# Editing a nanobody against antibiotic biosynthesis monooxygenase

The target was an antibiotic biosynthesis monooxygenase from Streptosporangiales, possibly a single domain of it.

Target sequence: MAATLMRIWRGWTRRSDADAYETYLLRTGLVGYTGVEGNRGVHMTRRDVGDNTEFCLVSLWDSWGAVRSFAGEDPALAVFYPEDDRFLVDRELVVSHYTIFDST

Starting nanobody, numbered sequentially rather than by an antibody scheme: QVQLQESGGGLVQAGGSLRLSCAKSGRTLDVYMAGWFRQAPGKEREFVAAILWSTGIKNYADSVKGRFTILRDKGMNTAYLQMNSLEPEDTAVYYCAAVVRIPGGRGQKTFWGQGTQVTVSS

Structure prediction before any mutation:
């Protein structure tokens, strides 16, 4: 079915770590999203910002129930894995959610 | 599995300061993030501040940036919220949160304290 919610998270690495972090996200982070019932996909994106690389992960969800099975009872809190500490020089601990009222 | 006990709430005049404490006990080794939320009467619980337990990285709600500071003491298993320049709009029940990763799984679980009242009078 069509997604009704968009969840956005941002994190930053040094530019020298960006490629390694991208590989790490594809190998471990992606599984975290796709393994949850009601996840409708994730767009993993990046751009350079000064000496850092900003990662922006946009995930799509059927319901708040699906988001909560991923993120817990308070879905505003970000979900992290141990290796994130090795890569991220900064990160959002609280994530944004948007209701999708139309898509094409 | 994780028990949380808040303290430090009370009545304070506008412009004043309070410091909230949240002591964690039980299986605290699994906690990777702590936070503070608040709920005013008739409103939804809203995020105030969070801290990553291992690194100390912090985030704040826009409404409290520059006035509130989240801190943690790993040795005491305690998170703090230093609240300065308090306003009547900060009046709420404040809840401590502790977030654990579910072993072997992809999810996480949040544990909550019972809450502590903060009242800011004008």
């Amino acid at each position: 079915m069509a997604a009704t919610l968009m969840r956005i998270w941002r994190g930053w690495t040094r530019r020298s770590d960006a490629d390694a972090y991208e590989t790490y996200l594809l190998r471990t982070g992606l599984v975290g999203y796709t393994g949850v019932e009601g996840n409708r996909g994730v767009h993993m994106t990046r751009r350079d910002v000064g000496d850092n690389t900003e990662f922006c992960l946009v995930s799509l969800w059927d319901s708040w129930g699906a988001v909560r099975s991923f993120a817990g009872e308070d879905p505003a809190l970000a979900v992290f894995y141990p290796e994130d500490d090795r890569f991220l020089v900064d990160r959002e601990l609280v994530v944004s959610h948007y209701t999708i009222f139309d898509s094409t | 599995q994780v028990q949380l006990q808040e303290s430090g709430g009370g009545l304070v005049q506008a412009g004043g300061s309070l410091r909230l404490s949240c002591a964690k006990s039980g299986r605290t080794l699994d906690v990777y993030m702590a936070g503070w939320f608040r709920q005013a009467p008739g409103k939804e619980r809203e995020f105030v501040a969070a801290i990553l337990w291992s690194t100390g990285i912090k985030n704040y709600a826009d409404s409290v940036k520059g006035r509130f500071t989240i801190l943690r003491d790993k040795g005491m298993n305690t998170a703090y919220l230093q609240m300065n320049s308090l306003e009547p709009e900060d009046t709420a029940v404040y809840y401590c949160a502790a977030v654990v990763r579910i072993p072997g799984g992809r999810g996480q679980k949040t544990f909550w304290g019972q809450g502590t009242q903060v009242t800011v009078s004008s």

All structures and binding effects described here were computed, not measured.

## Trial 1: p.Lys58Phe

Lys58, in the binder's CDR2, only grazed target Leu93. With p.Lys58Phe, the binder was predicted to be about on par with the starting design, which was kept. The ring also just brushed Leu93, so it probably added little buried surface. Elsewhere, binder Arg101 lost its hydrogen bond to the backbone of target Phe80.

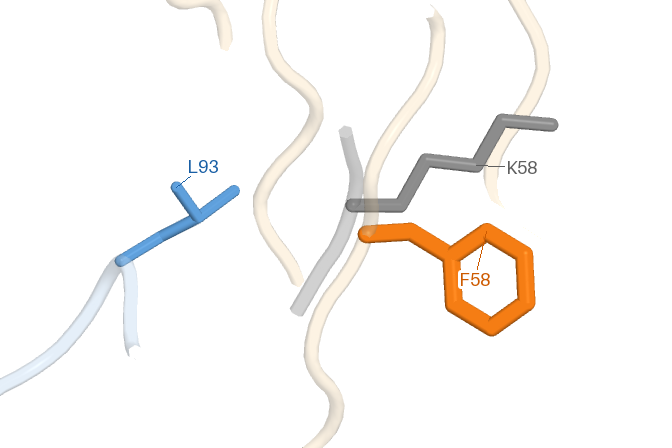
Close-up of p.Lys58Phe near target Leu93, with the old side chain gray, the new one orange and target residues blue. Dashes in these pictures mark polar contacts in a single prediction; the discussion ignores those that don't recur across predictions.

## Trial 2: p.Gln108His/p.Thr110His

In CDR3, Gln108 hydrogen-bonded to the backbone of target Ala71 and packed against Ala71 and Val79, while Thr110 skimmed target Glu73 and Leu77. Put simply, the pair was predicted to make the binder stick less tightly, and it was dropped. No reliable pose emerged. A histidine ring may not reproduce glutamine's reach to the backbone, but either edit could have been responsible.

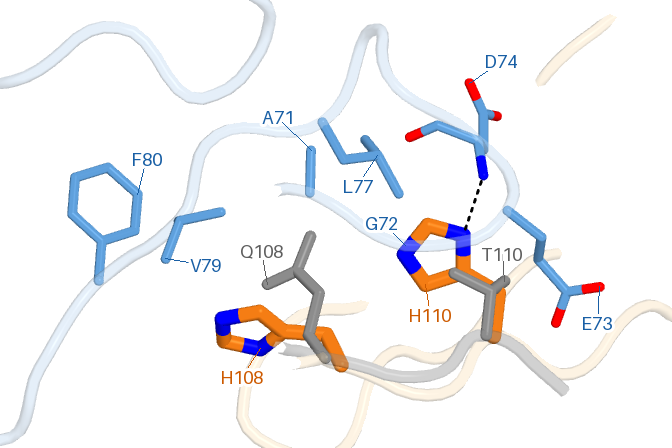
Close-up of p.Gln108His/p.Thr110His with target Ala71, Glu73, Leu77 and Val79.

## Trial 3: p.Asn59Gln/p.Thr110Phe

CDR2's Asn59 lay against target Glu92 and Leu93 and hydrogen-bonded to the Leu93 backbone; Thr110 made only glancing contact. The model indicated that these edits strengthened the interface, and the variant became the best design so far.

Gln59 bonded to the backbones of both Leu93 and Val94, and Phe110 packed against target Gly72, Asp74 and Leu77. Elsewhere, binder Arg45 gained a salt bridge to target Glu73, and some packing shifted. Glutamine's longer reach and phenylalanine's broad face could each have helped.

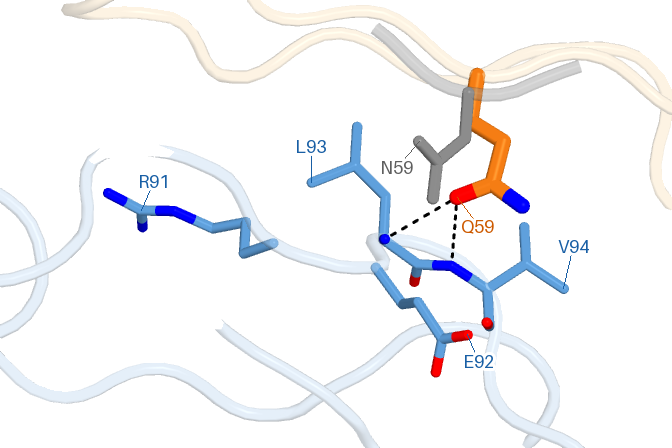
Close-up of p.Asn59Gln with target Glu92, Leu93 and Val94.

## Trial 4: p.Gln108Asn

Binder Gln108 now hydrogen-bonded to the target backbone at Phe70, Ala71, Leu77 and Ala78, and packed against Ala71 and Val79. With p.Gln108Asn, predicted affinity went sharply down, so glutamine stayed. The complex could not be modelled confidently. Asparagine carries the same amide on a chain one carbon shorter, perhaps too short for that network in this version of CDR3.

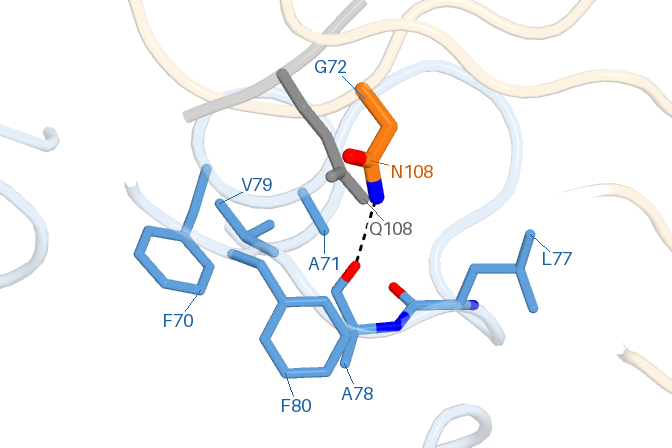
Close-up of p.Gln108Asn with target Phe70, Ala71, Leu77, Ala78 and Val79.

## Trial 5: p.Thr55Ser

Thr55, in CDR2, lightly touched Asp85 on a target helix. What p.Thr55Ser did to predicted binding, relative to the best design so far, was reduce it, and the edit was discarded. Serine made no consistent target contact. Threonine's methyl group may have supplied a little packing or steadied the loop.

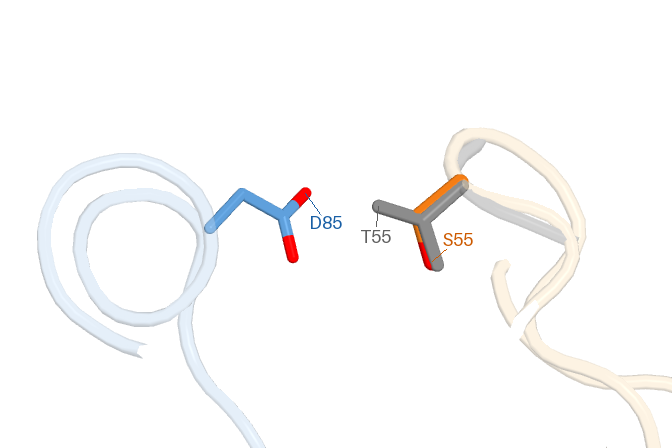
Close-up of p.Thr55Ser near target Asp85.

## Trial 6: p.Ile57Asp

CDR2's Ile57 was only marginally in contact with target Arg91 and Leu93. Upon p.Ile57Asp, the complex was predicted to form more readily, making this the best design so far. Asp57 formed a salt bridge with Arg91, on a target strand. The gain probably came from replacing a poorly used hydrophobic group with a charge complementary to its neighbour.

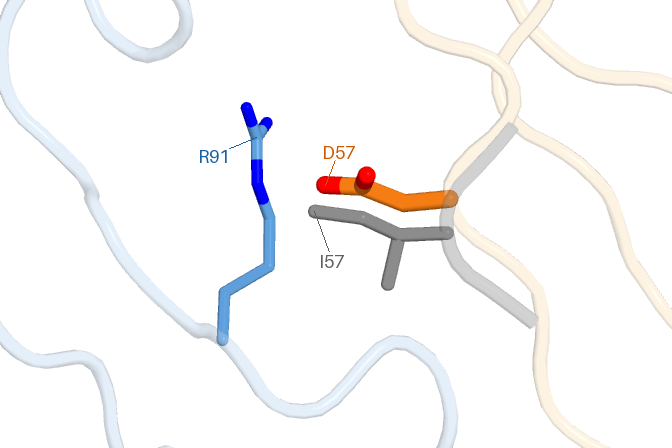
Close-up of p.Ile57Asp with target Arg91.

## Trial 7: p.Tyr32Ile/p.Gln59Ile

Tyr32, in CDR1, packed against target Phe80 and hydrogen-bonded to its backbone, while binder Gln59 bonded to the backbone of target Leu93 and Val94. This variant was predicted to be a much poorer binder than the best design so far and was set aside. It had no dependable pose. Isoleucine's side chain cannot hydrogen-bond, so two separate anchors may have been lost at once.

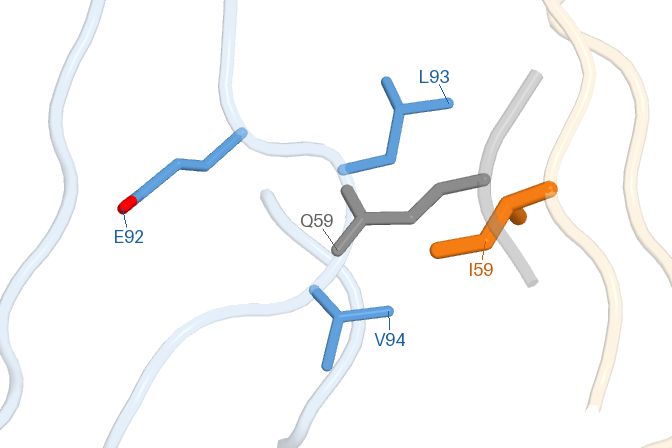
Close-up of p.Gln59Ile with target Glu92, Leu93 and Val94.

## Trial 8: p.Leu29Ser/p.Arg106His/p.Gln108Asn/p.Phe110Tyr

CDR1's Leu29 had no lasting target contact, and CDR3's Arg106 brushed target Gly35, Val36, Ser69 and Phe70. Binder Gln108 held its network of backbone bonds, and Phe110 rested on target Gly72, Asp74 and Leu77. In short, the four edits were predicted to make the binder stick more tightly, and all entered the best design so far.

Ser29 stayed clear of the target. His106 bonded to the backbone of target Phe70 and packed against Phe70, Val79 and Tyr81. Asn108 bonded to the target backbone at Ala71 and Ala78 and still packed against Val79. Tyr110 lay against target Glu73, Asp74 and Leu77, bonding to the Asp74 backbone.

Since p.Gln108Asn had fared badly alone, its value evidently depended on context. His106, with its ring among aromatic target residues, may have compensated, although no edit was isolated here.

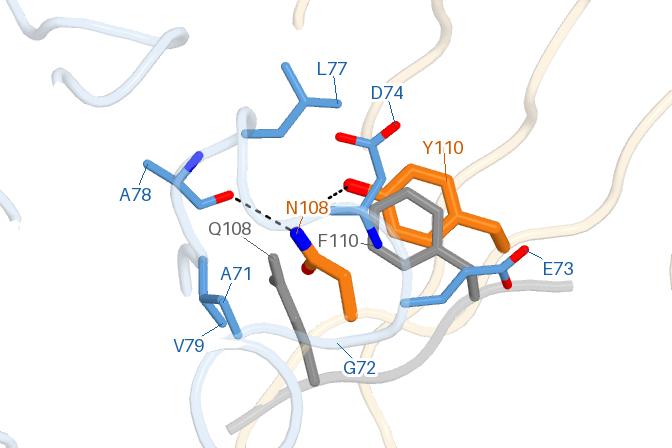
Close-up of p.Gln108Asn/p.Phe110Tyr with target Ala71, Asp74, Leu77, Ala78 and Val79.

## Trial 9: p.Asn108Leu

Binder Asn108 bonded to the backbone of target Ala71 and Ala78 and packed against Val79. According to the model, p.Asn108Leu greatly weakened the interface, and it was rejected. No convincing pose was found. Leucine is similar in size but lacks the amide, suggesting that this position needed a polar partner for the target's backbone.

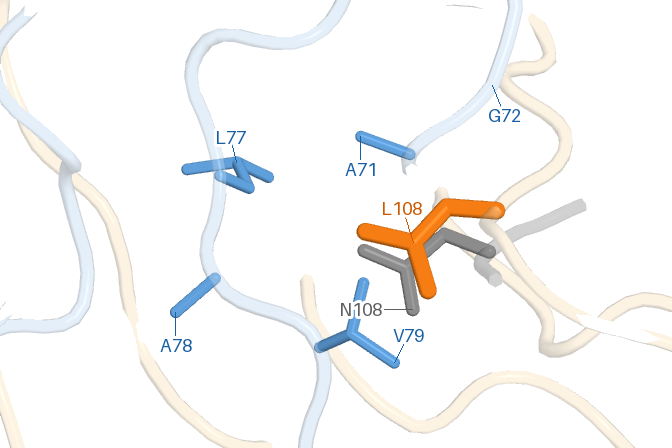
Close-up of p.Asn108Leu with target Ala71, Ala78 and Val79.

## Trial 10: p.Leu52Ile/p.Ser54Glu/p.Val99Thr/p.Gly105Val

In CDR2, Leu52 packed against target Arg91 and Leu93, and Ser54 hydrogen-bonded to target Asp85. In CDR3, Val99 grazed target Leu77 and Gly105 grazed target Tyr81. Predicted affinity fell steeply, and none of the edits was kept. The binder could not be placed with confidence. Glu54 might have repelled Asp85, and Val105 might have restricted the loop, but the cause could not be pinned on one edit.

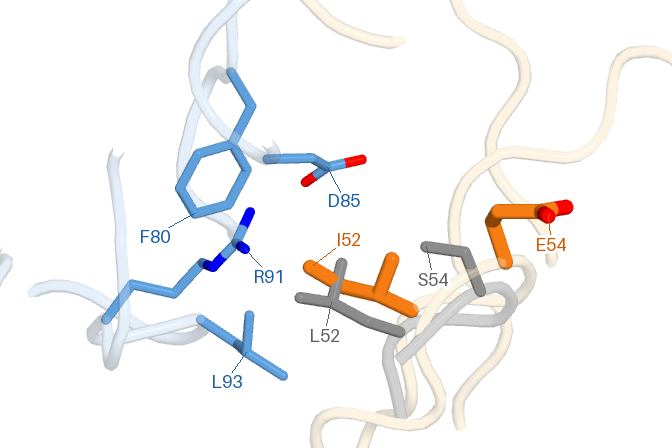
Close-up of p.Leu52Ile/p.Ser54Glu with target Asp85, Arg91 and Leu93.

## Trial 11: p.Met33Arg/p.Trp53Leu/p.Gln59Asn/p.Asn108Gln

CDR1's Met33 packed against target Leu77, and CDR2's Trp53 had no regular contact. Binder Gln59 bonded to the target backbone at Leu93 and Val94, and Asn108 at Ala71 and Ala78. The combination's effect on predicted binding was to reduce it, so it was not carried forward.

Arg33 packed against target Leu77 and Phe80 and bonded to the Ala78 backbone, Leu53 stayed out of contact, and Gln108 bonded to the target backbone at Phe70, Ala71 and Leu77. However, Asn59 kept only its packing on Leu93, and binder Phe37 and Phe47 lost packing on target Leu77 and Val94, respectively. Those losses may have outweighed the gains.

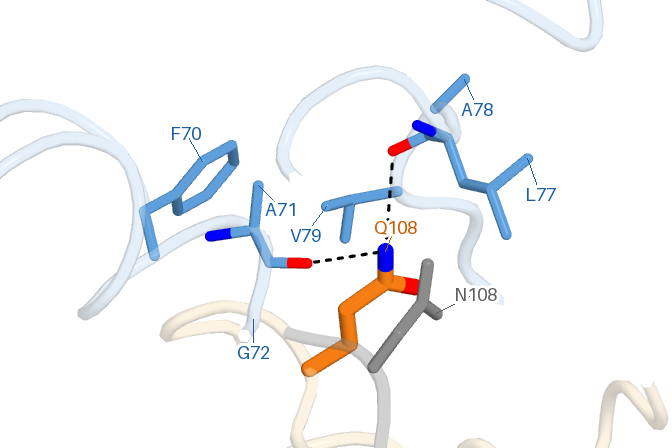
Close-up of p.Asn108Gln with target Phe70, Ala71, Leu77 and Val79.

## Trial 12: p.Arg101Pro/p.His106Arg

CDR3's Arg101 bonded to the backbone of target Phe80 and packed against Tyr81 and Pro82. Binder His106 bonded to the backbone of target Phe70 and nestled against Phe70, Val79 and Tyr81. With both replaced, the complex was predicted to form far less readily, and the pair was dropped.

Pro101, which cannot donate a hydrogen bond, only brushed Phe80, and Arg106 only skimmed target Ser69 and Phe70. Binder Tyr32 also lost its bond to Phe80. The hold on this aromatic patch seemed to have loosened from several sides.

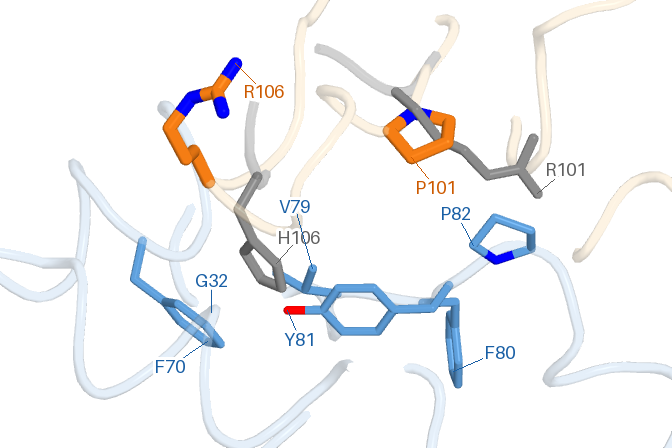
Close-up of p.Arg101Pro/p.His106Arg with target Phe70, Val79, Phe80, Tyr81 and Pro82.

## Trial 13: p.Tyr32Trp/p.Ala50Thr

Binder Tyr32 both packed against and bonded to target Phe80, while CDR2's Ala50 lightly touched target Leu77 and Leu93. The variant was computed to be a far poorer binder than the best design so far and was discarded. Its pose was uncertain. Tryptophan is bulkier than tyrosine and lacks the hydroxyl, and threonine may have crowded the two leucines.

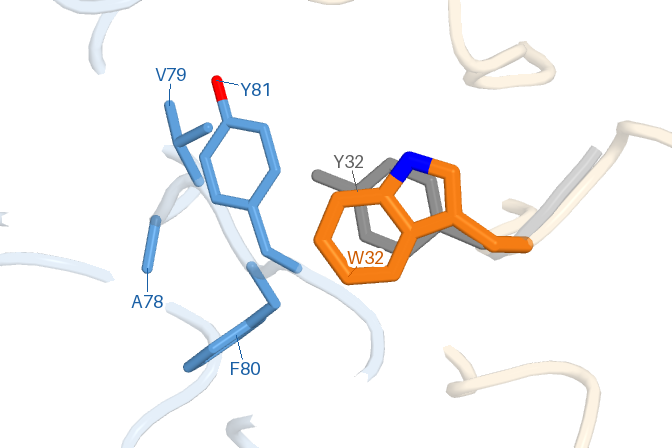
Close-up of p.Tyr32Trp near target Val79, Phe80 and Tyr81, with the variant laid onto the earlier design's pose.

## Trial 14: p.Tyr32Met/p.Gly107Ser

Binder Tyr32 engaged target Phe80, and CDR3's Gly107 sat close to target Phe70, Ala71, Gly72, Val79 and Tyr81, touching each faintly. Simply put, these edits were predicted to make the binder stick much less tightly, and neither was retained. No trustworthy pose resulted. Methionine offers neither ring nor hydroxyl, and even serine may have been too large for glycine's space.

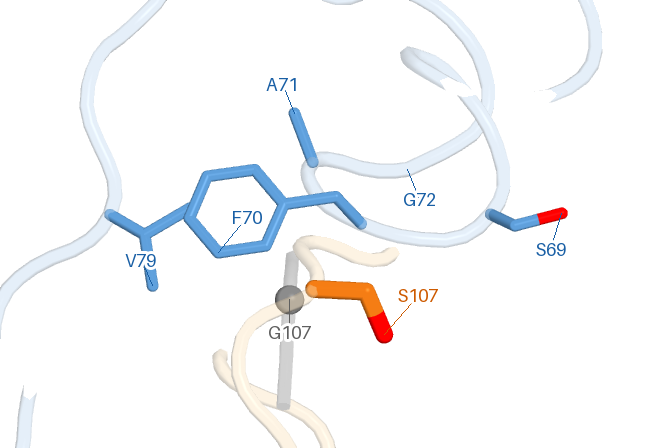
Close-up of p.Gly107Ser with target Phe70, Ala71, Gly72 and Val79.

## Trial 15: p.Gln59Trp/p.His106Tyr

Binder Gln59 and His106 each combined packing with bonds to the target backbone, the former at Leu93 and Val94 and the latter at Phe70. The model suggested that the pair severely weakened the interface, so it was rejected. The binding arrangement was unresolved. Both replacements were larger, and either may have failed to put a hydrogen-bonding group in the same place.

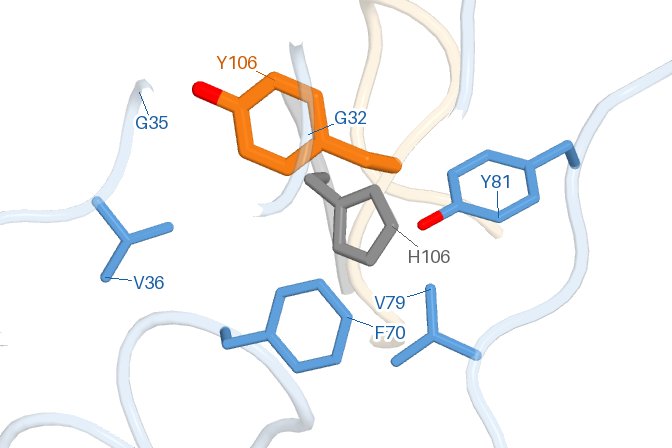
Close-up of p.His106Tyr with target Phe70, Val79 and Tyr81.

## Trial 16: p.Tyr32Val/p.Leu52Phe

Binder Tyr32 rested on target Phe80 and bonded to its backbone, and Leu52 rested on target Arg91 and Leu93. Predicted affinity dropped heavily, leaving the best design so far unchanged. There was no credible pose to inspect. Valine was probably too short to stand in for tyrosine, and phenylalanine may have overfilled leucine's site.

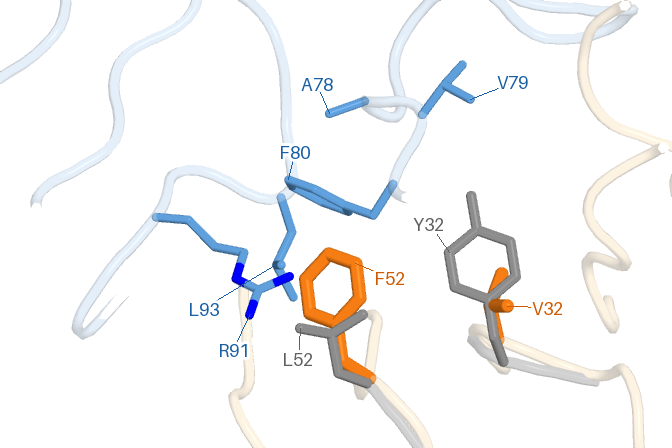
Close-up of p.Tyr32Val/p.Leu52Phe with target Phe80, Arg91 and Leu93, with the variant laid onto the earlier design's pose.

## Trial 17: p.Gly105Glu/p.Tyr110Arg

Binder Gly105 grazed target Tyr81, while Tyr110 covered target Glu73, Asp74 and Leu77 and bonded to the Asp74 backbone. What this variant did to predicted binding was reduce it greatly, and it was set aside without a reliable pose. Although arginine might seem suited to two acidic neighbours, it gave up the ring against Leu77. Replacing glycine could equally have distorted CDR3.

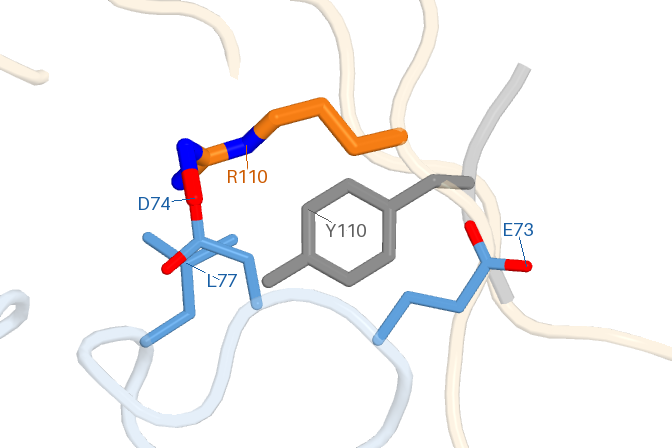
Close-up of p.Tyr110Arg with target Glu73, Asp74 and Leu77.

## Trial 18: p.Lys58Leu/p.Tyr110Phe

Binder Lys58 brushed target Leu93, and Tyr110 packed against target Glu73, Asp74 and Leu77, with a bond to the Asp74 backbone. Upon these edits, the complex was predicted to form more readily, and the variant became the best design so far.

Leu58 still only brushed Leu93, while Phe110 kept the packing on Asp74 and Leu77 without the bond. Binder Met33 gained packing on Leu93, but binder Ser54 and Trp112 lost hydrogen bonds to target Asp85 and Glu73, respectively. The contacts did not clearly explain the gain, though they suggested that tyrosine's hydroxyl was dispensable.

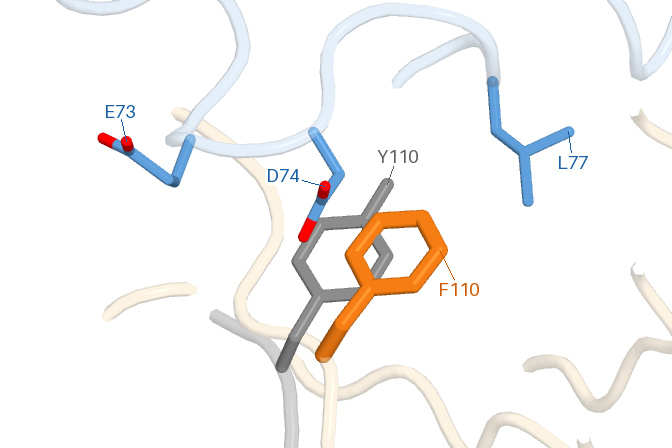
Close-up of p.Tyr110Phe with target Glu73, Asp74 and Leu77.

## Trial 19: p.Val99Thr

Val99, in CDR3, made only faint contact with target Leu77. With p.Val99Thr, the binder was predicted to be much poorer than the best design so far, so valine stayed. No pose could be assigned confidently. So light a contact hardly explained the loss; a hydroxyl in place of a methyl may have disturbed nonpolar packing that supported CDR3. This edit might also have contributed in trial 10.

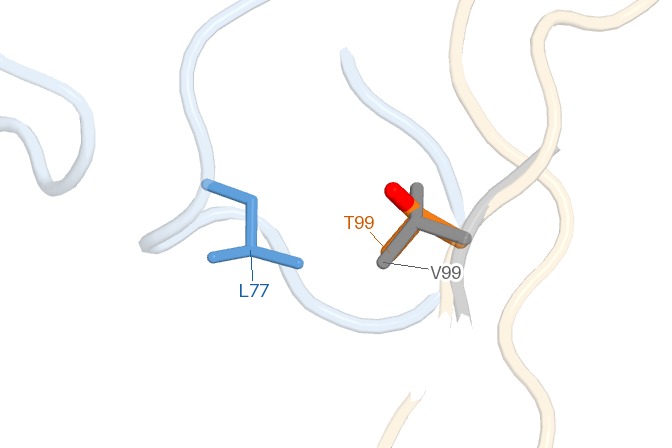
Close-up of p.Val99Thr near target Leu77.

## The final design

The overall best came from trial 18 and carried p.Leu29Ser/p.Ile57Asp/p.Lys58Leu/p.Asn59Gln/p.Arg106His/p.Gln108Asn/p.Thr110Phe. It was predicted to bind far better than the starting design, with a confidently modelled interface.

Final sequence: QVQLQESGGGLVQAGGSLRLSCAKSGRTSDVYMAGWFRQAPGKEREFVAAILWSTGDLQYADSVKGRFTILRDKGMNTAYLQMNSLEPEDTAVYYCAAVVRIPGGHGNKFFWGQGTQVTVSS

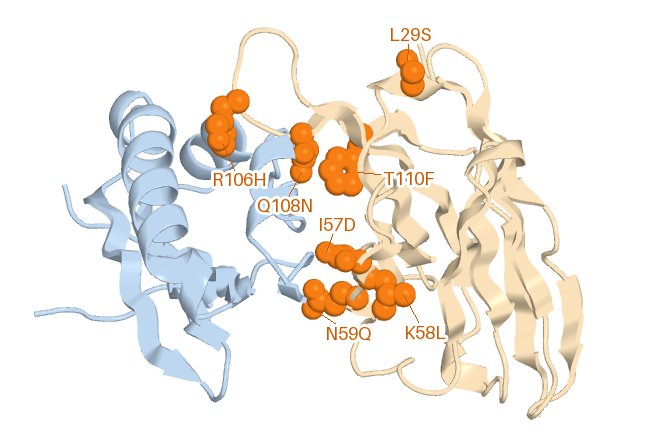
The whole final complex, with the target pale blue, the binder pale orange and side chains that differ from the start as orange spheres.

## What this target wants from a binder

The predictions favored polar side chains that reached the target's exposed backbone while packing beside it: binder Tyr32 and Arg101 at target Phe80, His106 at Phe70, and Gln59 at Leu93 and Val94. Position 108 favored an amide, with asparagine succeeding only alongside other edits.

Nonpolar packing centred on target Leu77, Leu93 and Val94, served by binder Met33, Phe37, Phe47, Ala50 and Leu52 and an aromatic ring at 110. The clearest single gain came from an acid at binder position 57, opposite target Arg91.

The predictions argued against leucine at binder position 108 and against replacing the lightly touching Thr55 with serine or Val99 with threonine. Every variant that altered binder Tyr32, Leu52, Gly105 or Gly107, or put a bulky hydrophobic residue at 59, also fared much worse. Those edits always came with others, so they were grounds for caution rather than firm rules.